# Side-chain preferences of a nanobody against a putative *Algoriphagus* endonuclease

The target, a putative endonuclease from *Algoriphagus* or one domain of it, has the sequence: MDEFVVYILFSPSTGKTYTGMTSDLITRFNFHNFKSTKGFTTRYRPWMVVFVEFFDSKKDALKREKELKSGKGRDWVKNYVLPNFH

The starting nanobody has the sequence: QVQLVESGGGLVQTGGSLRLSCAASGRTSSILVVGWFRQAPGKEREFVSSIILKIGSTFYANSVKGRFTISRDNAKNTVYLQMNSLKAEDTAVYYCAAAVSRGVLLRVQGTYNYWGQGTQVTVSS

Predicted starting complex, target first:
Amino acid sequence: MDEFVVYILFSPSTGKTYTGMTSDLITRFNFHNFKSTKGFTTRYRPWMVVFVEFFDSKKDALKREKELKSGKGRDWVKNYVLPNFH
Amino acid sequence: QVQLVESGGGLVQTGGSLRLSCAASGRTSSILVVGWFRQAPGKEREFVSSIILKIGSTFYANSVKGRFTISRDNAKNTVYLQMNSLKAEDTAVYYCAAAVSRGVLLRVQGTYNYWGQGTQVTVSS
Repeated sequence: MDEFVVYILFSPSTGKTYTGMTSDLITRFNFHNFKSTKGFTTRYRPWMVVFVEFFDSKKDALKREKELKSGKGRDWVKNYVLPNFH
Repeated sequence: QVQLVESGGGLVQTGGSLRLSCAASGRTSSILVVGWFRQAPGKEREFVSSIILKIGSTFYANSVKGRFTISRDNAKNTVYLQMNSLKAEDTAVYYCAAAVSRGVLLRVQGTYNYWGQGTQVTVSS
């Protein structure tokens, strides 16, 4: 069974979030938090994983990732995810 | 249905260690995430640690990071919380919780579907 994870990172110091999809969450989290030298996630370290969603197919995981990155998805993150963190 | 039973709580002095166990039974193949939460008297239940069972990814509250370690034994359907360097502020009832839903807010108690009865941990000076 293939395992794909859509995840949301939260930066406690800045309040920023990042949404991604991966088949290897540990490696990808370490990339964002320690290894990447460019891009959005390097600006707002440290990150913590606050949401995970599991999929059997890459197609469904990519679709969900795109939904969460859309305007409605960003509203969902703001209203559902972020109120649990201060 | 899933049943969770915590064990391993007790009285320990500051600086000491305890290992909590969370034994799962019933439809254990449905469990995606196990979390530990704790509740001190007069306080709200708070997140301690969680583990994604299939891939082994672990997450911790900042207050316990470096002192507590969550682990799993999938053959025994058991999750452990190793608690080292215990402090008075760690005194609480500790609950394990299981999430069977595809989407999980790892640090939020409401996302977990099944709960154990709790085990008391008391840290004295």

The site centres on the target's strand residues M48 to F55, flanked by its N-terminus and its helical residues I26, Y80, V81 and N84. The nanobody's CDR3 pairs with this strand through backbone hydrogen bonds, while CDR1 and CDR2 add mostly hydrophobic contacts.

All complexes are modelled, and all binding outcomes are predicted from them rather than measured. Numbering runs sequentially along each chain and follows no antibody scheme; residues belong to the nanobody unless assigned to the target. Each round mutates the incumbent, the best design so far.

## Round 1: I52F, K54E and R107F

Before these mutations, I52 rests on target V52 and F54, K54 grazes target M1 and E3, and R107 lies against target M48 and F85. The predicted consequence of I52F, K54E and R107F together is much weaker binding. The variant cannot be placed reliably, so its contacts are unknown and no single mutation can be blamed.

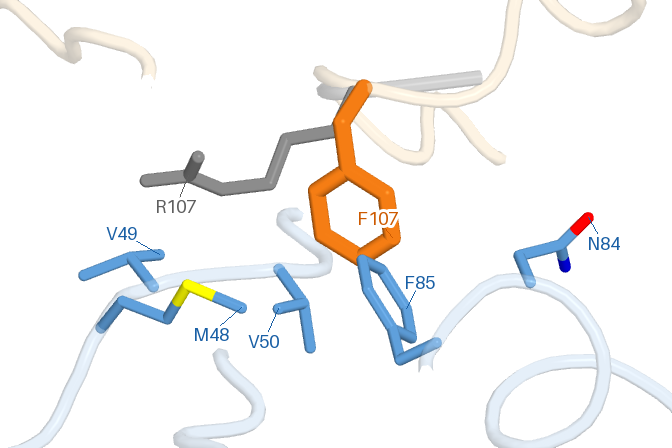
R107F laid onto the incumbent's pose, with the old side chain gray, the new one orange, and target M48, V49, V50, N84 and F85 blue. Each close-up shows one of several predicted models, with close polar atoms joined by dashes; the description keeps to bonds found in a majority of the models.

## Round 2: R107Y

R107Y replaces the CDR3 arginine that meets target M48 and F85. Versus the incumbent, the variant is predicted to bind about equally well, and it is not retained. Tyrosine keeps both contacts and adds target V50, suggesting that the positive charge is dispensable.

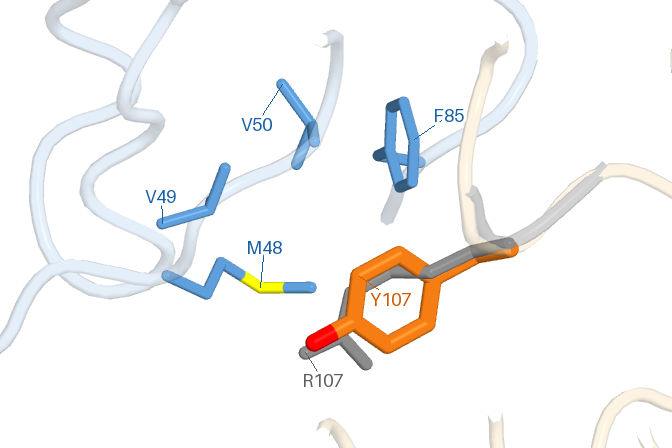
R107Y beside target M48, V49, V50 and F85.

## Round 3: I52W

I52W enlarges the CDR2 residue resting on target V52 and F54. Following this mutation, the target is expected to be bound far more weakly than by the incumbent. Tryptophan keeps target F54 and reaches target E3 and V5, but leaves target V52. The indole is probably too large to sit where isoleucine does.

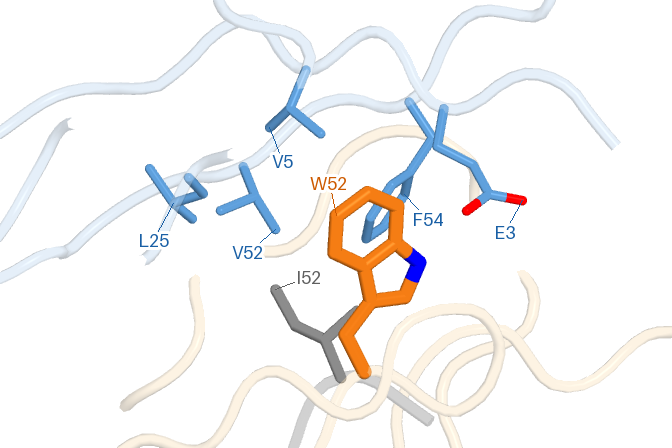
I52W among target E3, V5, L25, V52 and F54.

## Round 4: R102W

Consider R102W, at a CDR3 position whose backbone hydrogen-bonds to that of target F54. Relative to the incumbent, predicted affinity is sharply lowered. No dependable pose emerges, although a bulky ring might plausibly disturb the strand pairing.

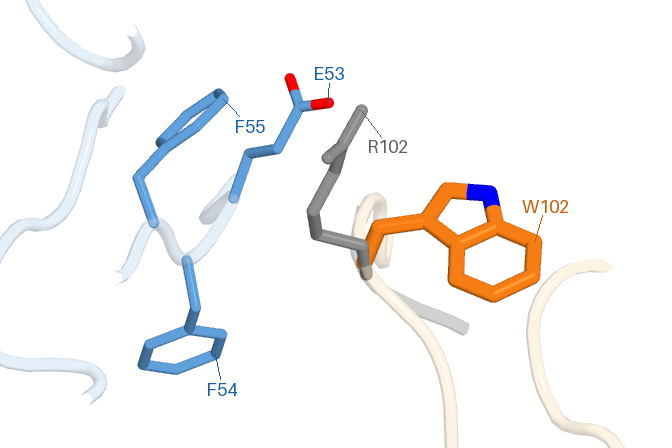
R102W with target E53, F54 and F55.

## Round 5: F59L

F59L removes a CDR2 ring that lies on target V49. The computed consequence is that binding worsens. Leucine meets target M48 instead, while V33, S57 and L105 lose contact with target F54, I26 and Y80, respectively. The ring may therefore help seat the wider interface.

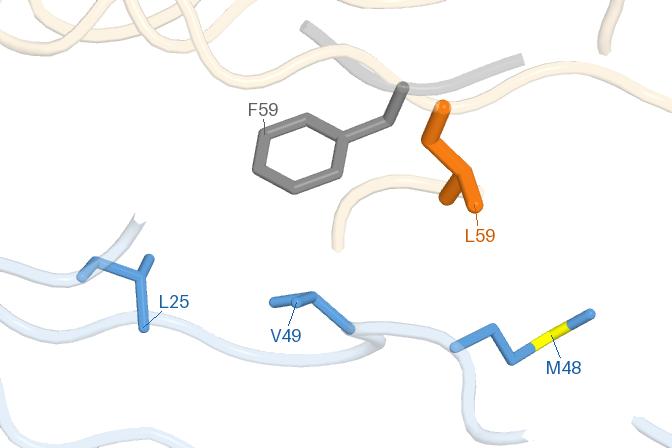
F59L near target L25, M48 and V49.

## Round 6: K54W, S57M and R102V

K54 skims target M1 and E3, S57 touches target I26, and R102 pairs with the backbone of target F54. Versus the incumbent, the combination of K54W, S57M and R102V is predicted to bind about as well, and it is set aside.

W54 covers target M1 and D2, M57 meets target L25, I26 and F29, and V102 preserves the backbone bond. I55 gains target I26, while L105 loses target Y80. Added hydrophobic contact evidently need not bring a net benefit.

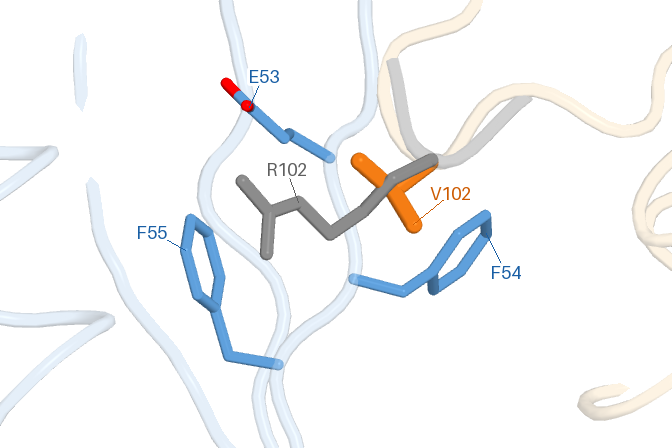
R102V alongside target E53, F54 and F55.

## Round 7: L106Y

L106Y alters a CDR3 leucine that nestles against target V49 and V52 and shares a backbone hydrogen bond with target V50. After this mutation, the target is expected to be held far less well than by the incumbent. The pose is uncertain, but tyrosine may be too long or polar for this valine surface.

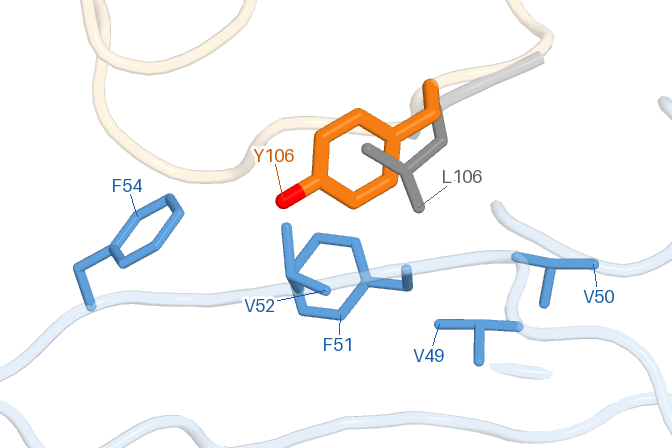
L106Y laid onto the incumbent's pose, with target V49, V50, F51, V52 and F54.

## Round 8: R102F

Consider R102F, again at the backbone partner of target F54. Computed affinity falls far below the incumbent's. As with tryptophan, no convincing placement is found. Since valine is accommodated in round 6, aromatic bulk is a likelier cause than loss of charge.

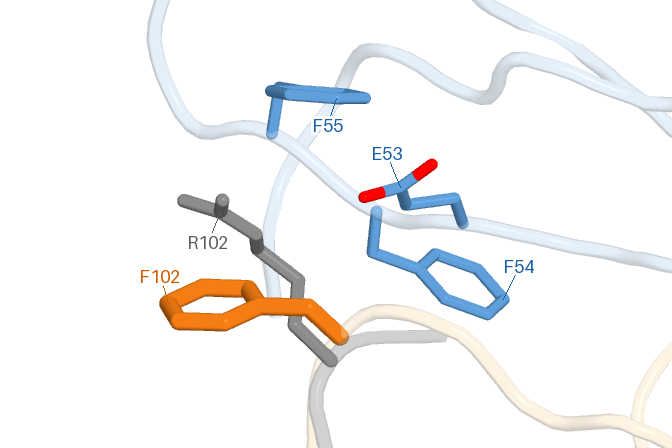
R102F with target E53, F54 and F55.

## Round 9: K54R, S57A and R107Y

In the incumbent, still the starting design, K54 grazes target M1 and E3, S57 meets target I26, and R107 contacts target M48 and F85. The predicted consequence of K54R, S57A and R107Y is improved binding, and all three are carried forward.

R54 only brushes target M1 and D2, A57 keeps target I26, Y107 adds target V50, and I55 now reaches target L25. Alanine may suit its nonpolar neighbour better than serine does. R107Y alone is neutral, so the gain presumably involves the other mutations, whose effects cannot be separated.

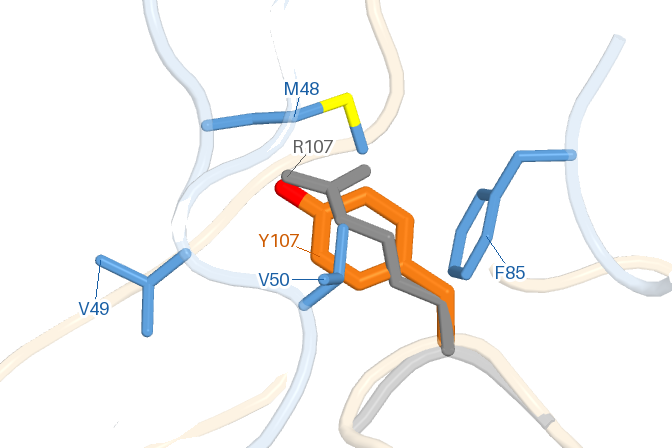
R107Y against target M48, V49, V50 and F85.

## Round 10: L105I

L105I reshapes the CDR3 side chain lying against target F51 and V81. Versus the incumbent, it is predicted to bind worse. Isoleucine keeps both partners and adds target F85, so the contacts do not explain the decline. Branching nearer the backbone may fit less comfortably.

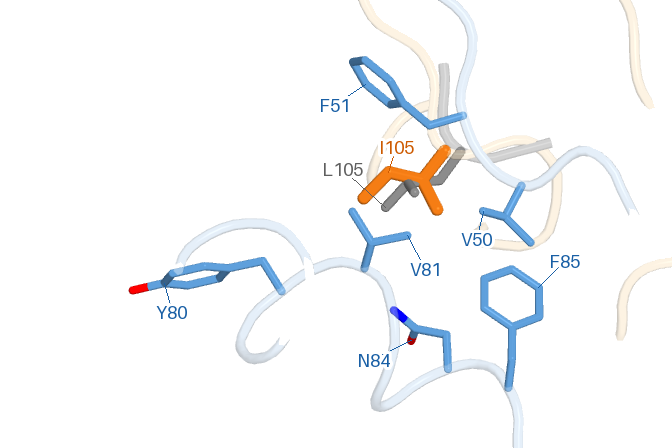
L105I among target V50, F51, Y80, V81, N84 and F85.

## Round 11: Y107F

Y107F removes the hydroxyl from a ring touching target M48, V50 and F85. Following this mutation, the target is expected to be bound more weakly than by the incumbent. Phenylalanine retains target M48 and F85 but loses target V50, against which L106 now packs. A polar group on the ring seems useful here.

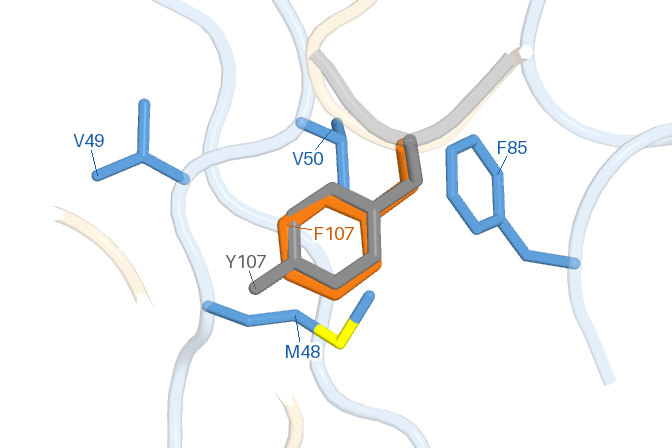
Y107F beside target M48, V49, V50 and F85.

## Round 12: F59M

Consider F59M, which exchanges the ring on target V49 for a flexible chain. Relative to the incumbent, modelled affinity is lowered.

Methionine shifts to target M48, V50 and F85. V33 loses target F54 and A57 loses target I26, while I55 gains target I26, L106 packs against target V50, and R102 switches its salt bridge from target E53 to D56. Both replacements of F59 abandon target V49 and loosen the same contacts at positions 33 and 57, supporting a seating role for the ring.

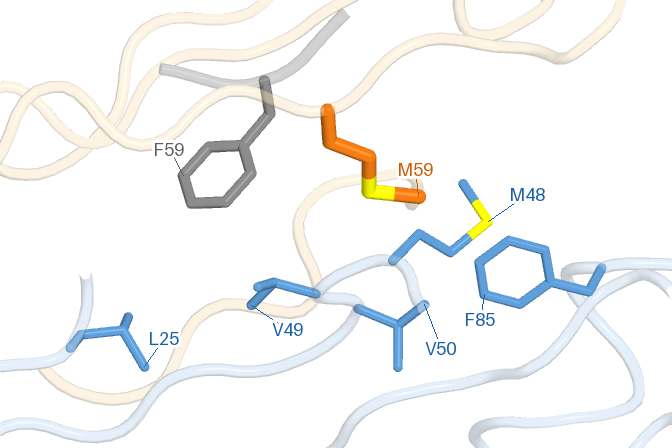
F59M near target L25, M48, V49, V50 and F85.

## Round 13: L32K

L32K puts a charge on the CDR1 residue resting against target F54. The computed consequence is that binding improves, and the variant becomes the incumbent. Lysine keeps that contact and forms a salt bridge with target D2. Its methylene chain probably stands in for leucine while its amine reaches the acidic N-terminal segment.

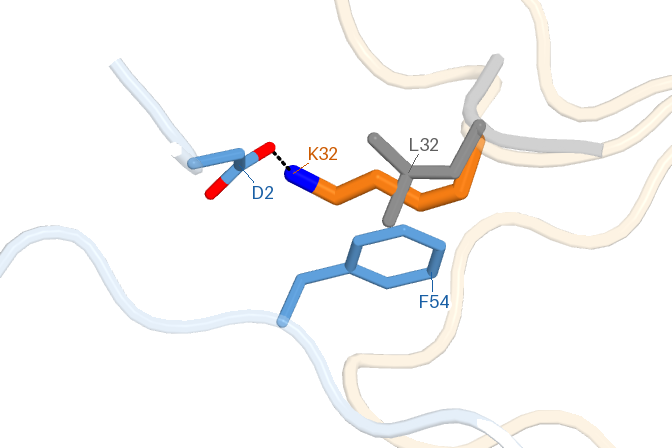
L32K with target D2 and F54.

## Round 14: I55K

I55K replaces a CDR2 isoleucine that touches target L25. Versus the incumbent, it is predicted to bind better, and it is retained. Lysine hydrogen-bonds to the backbone of target S23, and R54 settles against target M1. This position may gain more from a long hydrogen-bond donor than from hydrophobic contact.

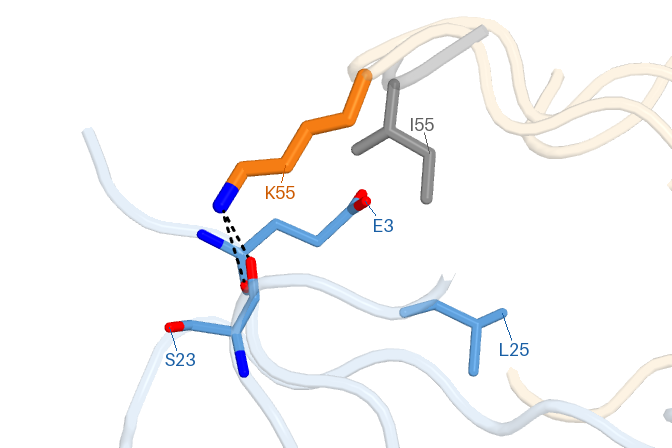
I55K near target E3, S23 and L25.

## Round 15: Y107H

Y107H changes a ring that now contacts target M48 and F85. With this mutation, the target is expected to be bound about as well as by the incumbent, so tyrosine stays. Histidine keeps both contacts and hydrogen-bonds to the backbone of target V49, consistent with a position that accepts several side chains combining packing surface with polarity.

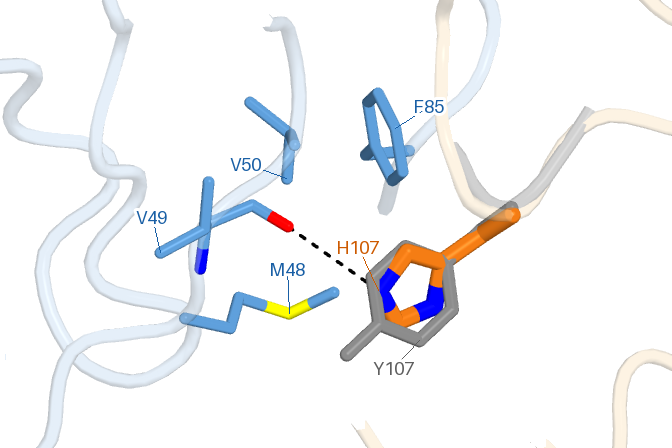
Y107H beside target M48, V49, V50 and F85.

## Round 16: K55R, G103T and Y107E

Consider K55R, G103T and Y107E together. Beforehand, K55 bonds to the backbone of target S23, G103 skims target F51, V52 and E53, and Y107 lies on target M48 and F85. Relative to the incumbent, predicted affinity is lowered.

R55 trades its bond for a salt bridge with target E3, T103 meets target F51, and E107 keeps tyrosine's partners. K32 and R54 gain salt bridges with target D2 and E3, respectively, while A57 loses target I26. A carboxylate beside hydrophobic residues may outweigh the new ion pairs, but no mutation is isolated.

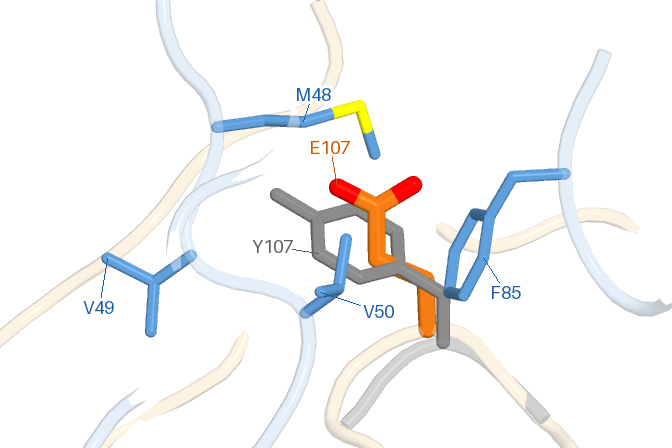
Y107E against target M48, V49, V50 and F85.

## Round 17: R54S, S101K and L106V

R54 contacts target M1 and E3 and bonds to the former's backbone, S101 grazes target F54, and L106 rests on target V49 and V52. The predicted consequence of R54S, S101K and L106V is that binding roughly holds, and the incumbent stays.

S54 and K101 make only glancing contact, and V106 keeps its backbone bond to target V50 but loses leucine's packing. K32 gains a salt bridge with target D2 and K55 meets target E3, which may compensate.

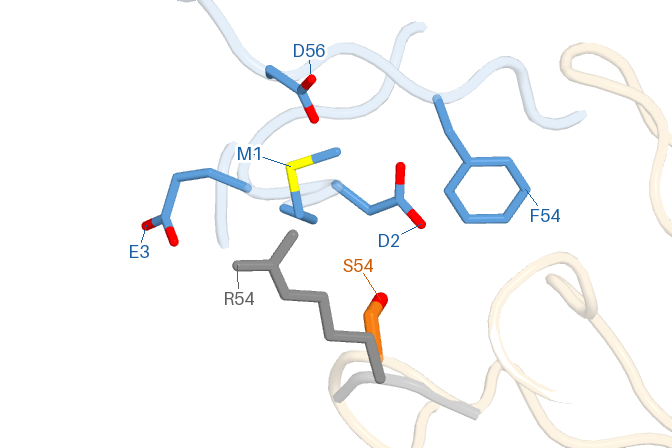
R54S near target M1, D2, E3, F54 and D56.

## What the target asks of a binder

The best design is that of round 14: QVQLVESGGGLVQTGGSLRLSCAASGRTSSIKVVGWFRQAPGKEREFVSSIILRKGATFYANSVKGRFTISRDNAKNTVYLQMNSLKAEDTAVYYCAAAVSRGVLLYVQGTYNYWGQGTQVTVSS

It carries L32K, K54R, I55K, S57A and R107Y, has a confidently modelled interface, and is predicted to bind far better than the starting nanobody.

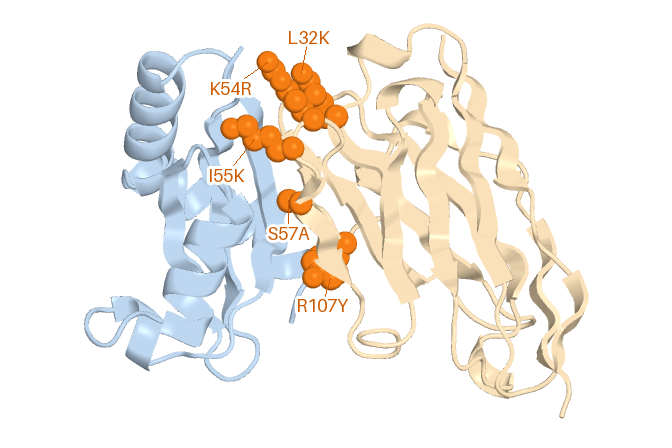
The final complex, with the target pale blue, the nanobody pale orange, and side chains that differ from the start as orange spheres.

The predictions favor preserving the CDR3 backbone pairing of R102, V104 and L106 with target F54, V52 and V50. Around it they favor closely fitting hydrophobic residues: I52 on target V52 and F54, aromatic F59 on target V49, L105 on target F51 and V81, and an aliphatic residue at 106. Against target M48 and F85, position 107 does well with a polar ring, though arginine is comparable.

Towards the target's N-terminus and its S23 loop, they favor lysines at 32 and 55, although the K32 salt bridge appears only in some models and is absent from the final one. R54 and A57 are supported only as part of a combination.

They disfavor tryptophan at 52, aromatic bulk at 102 or 106, isoleucine at 105, phenylalanine at 107, and loss of the ring at 59. Extra contacts alone are a poor guide: the predicted gains come from adjusting the rim while leaving the core intact.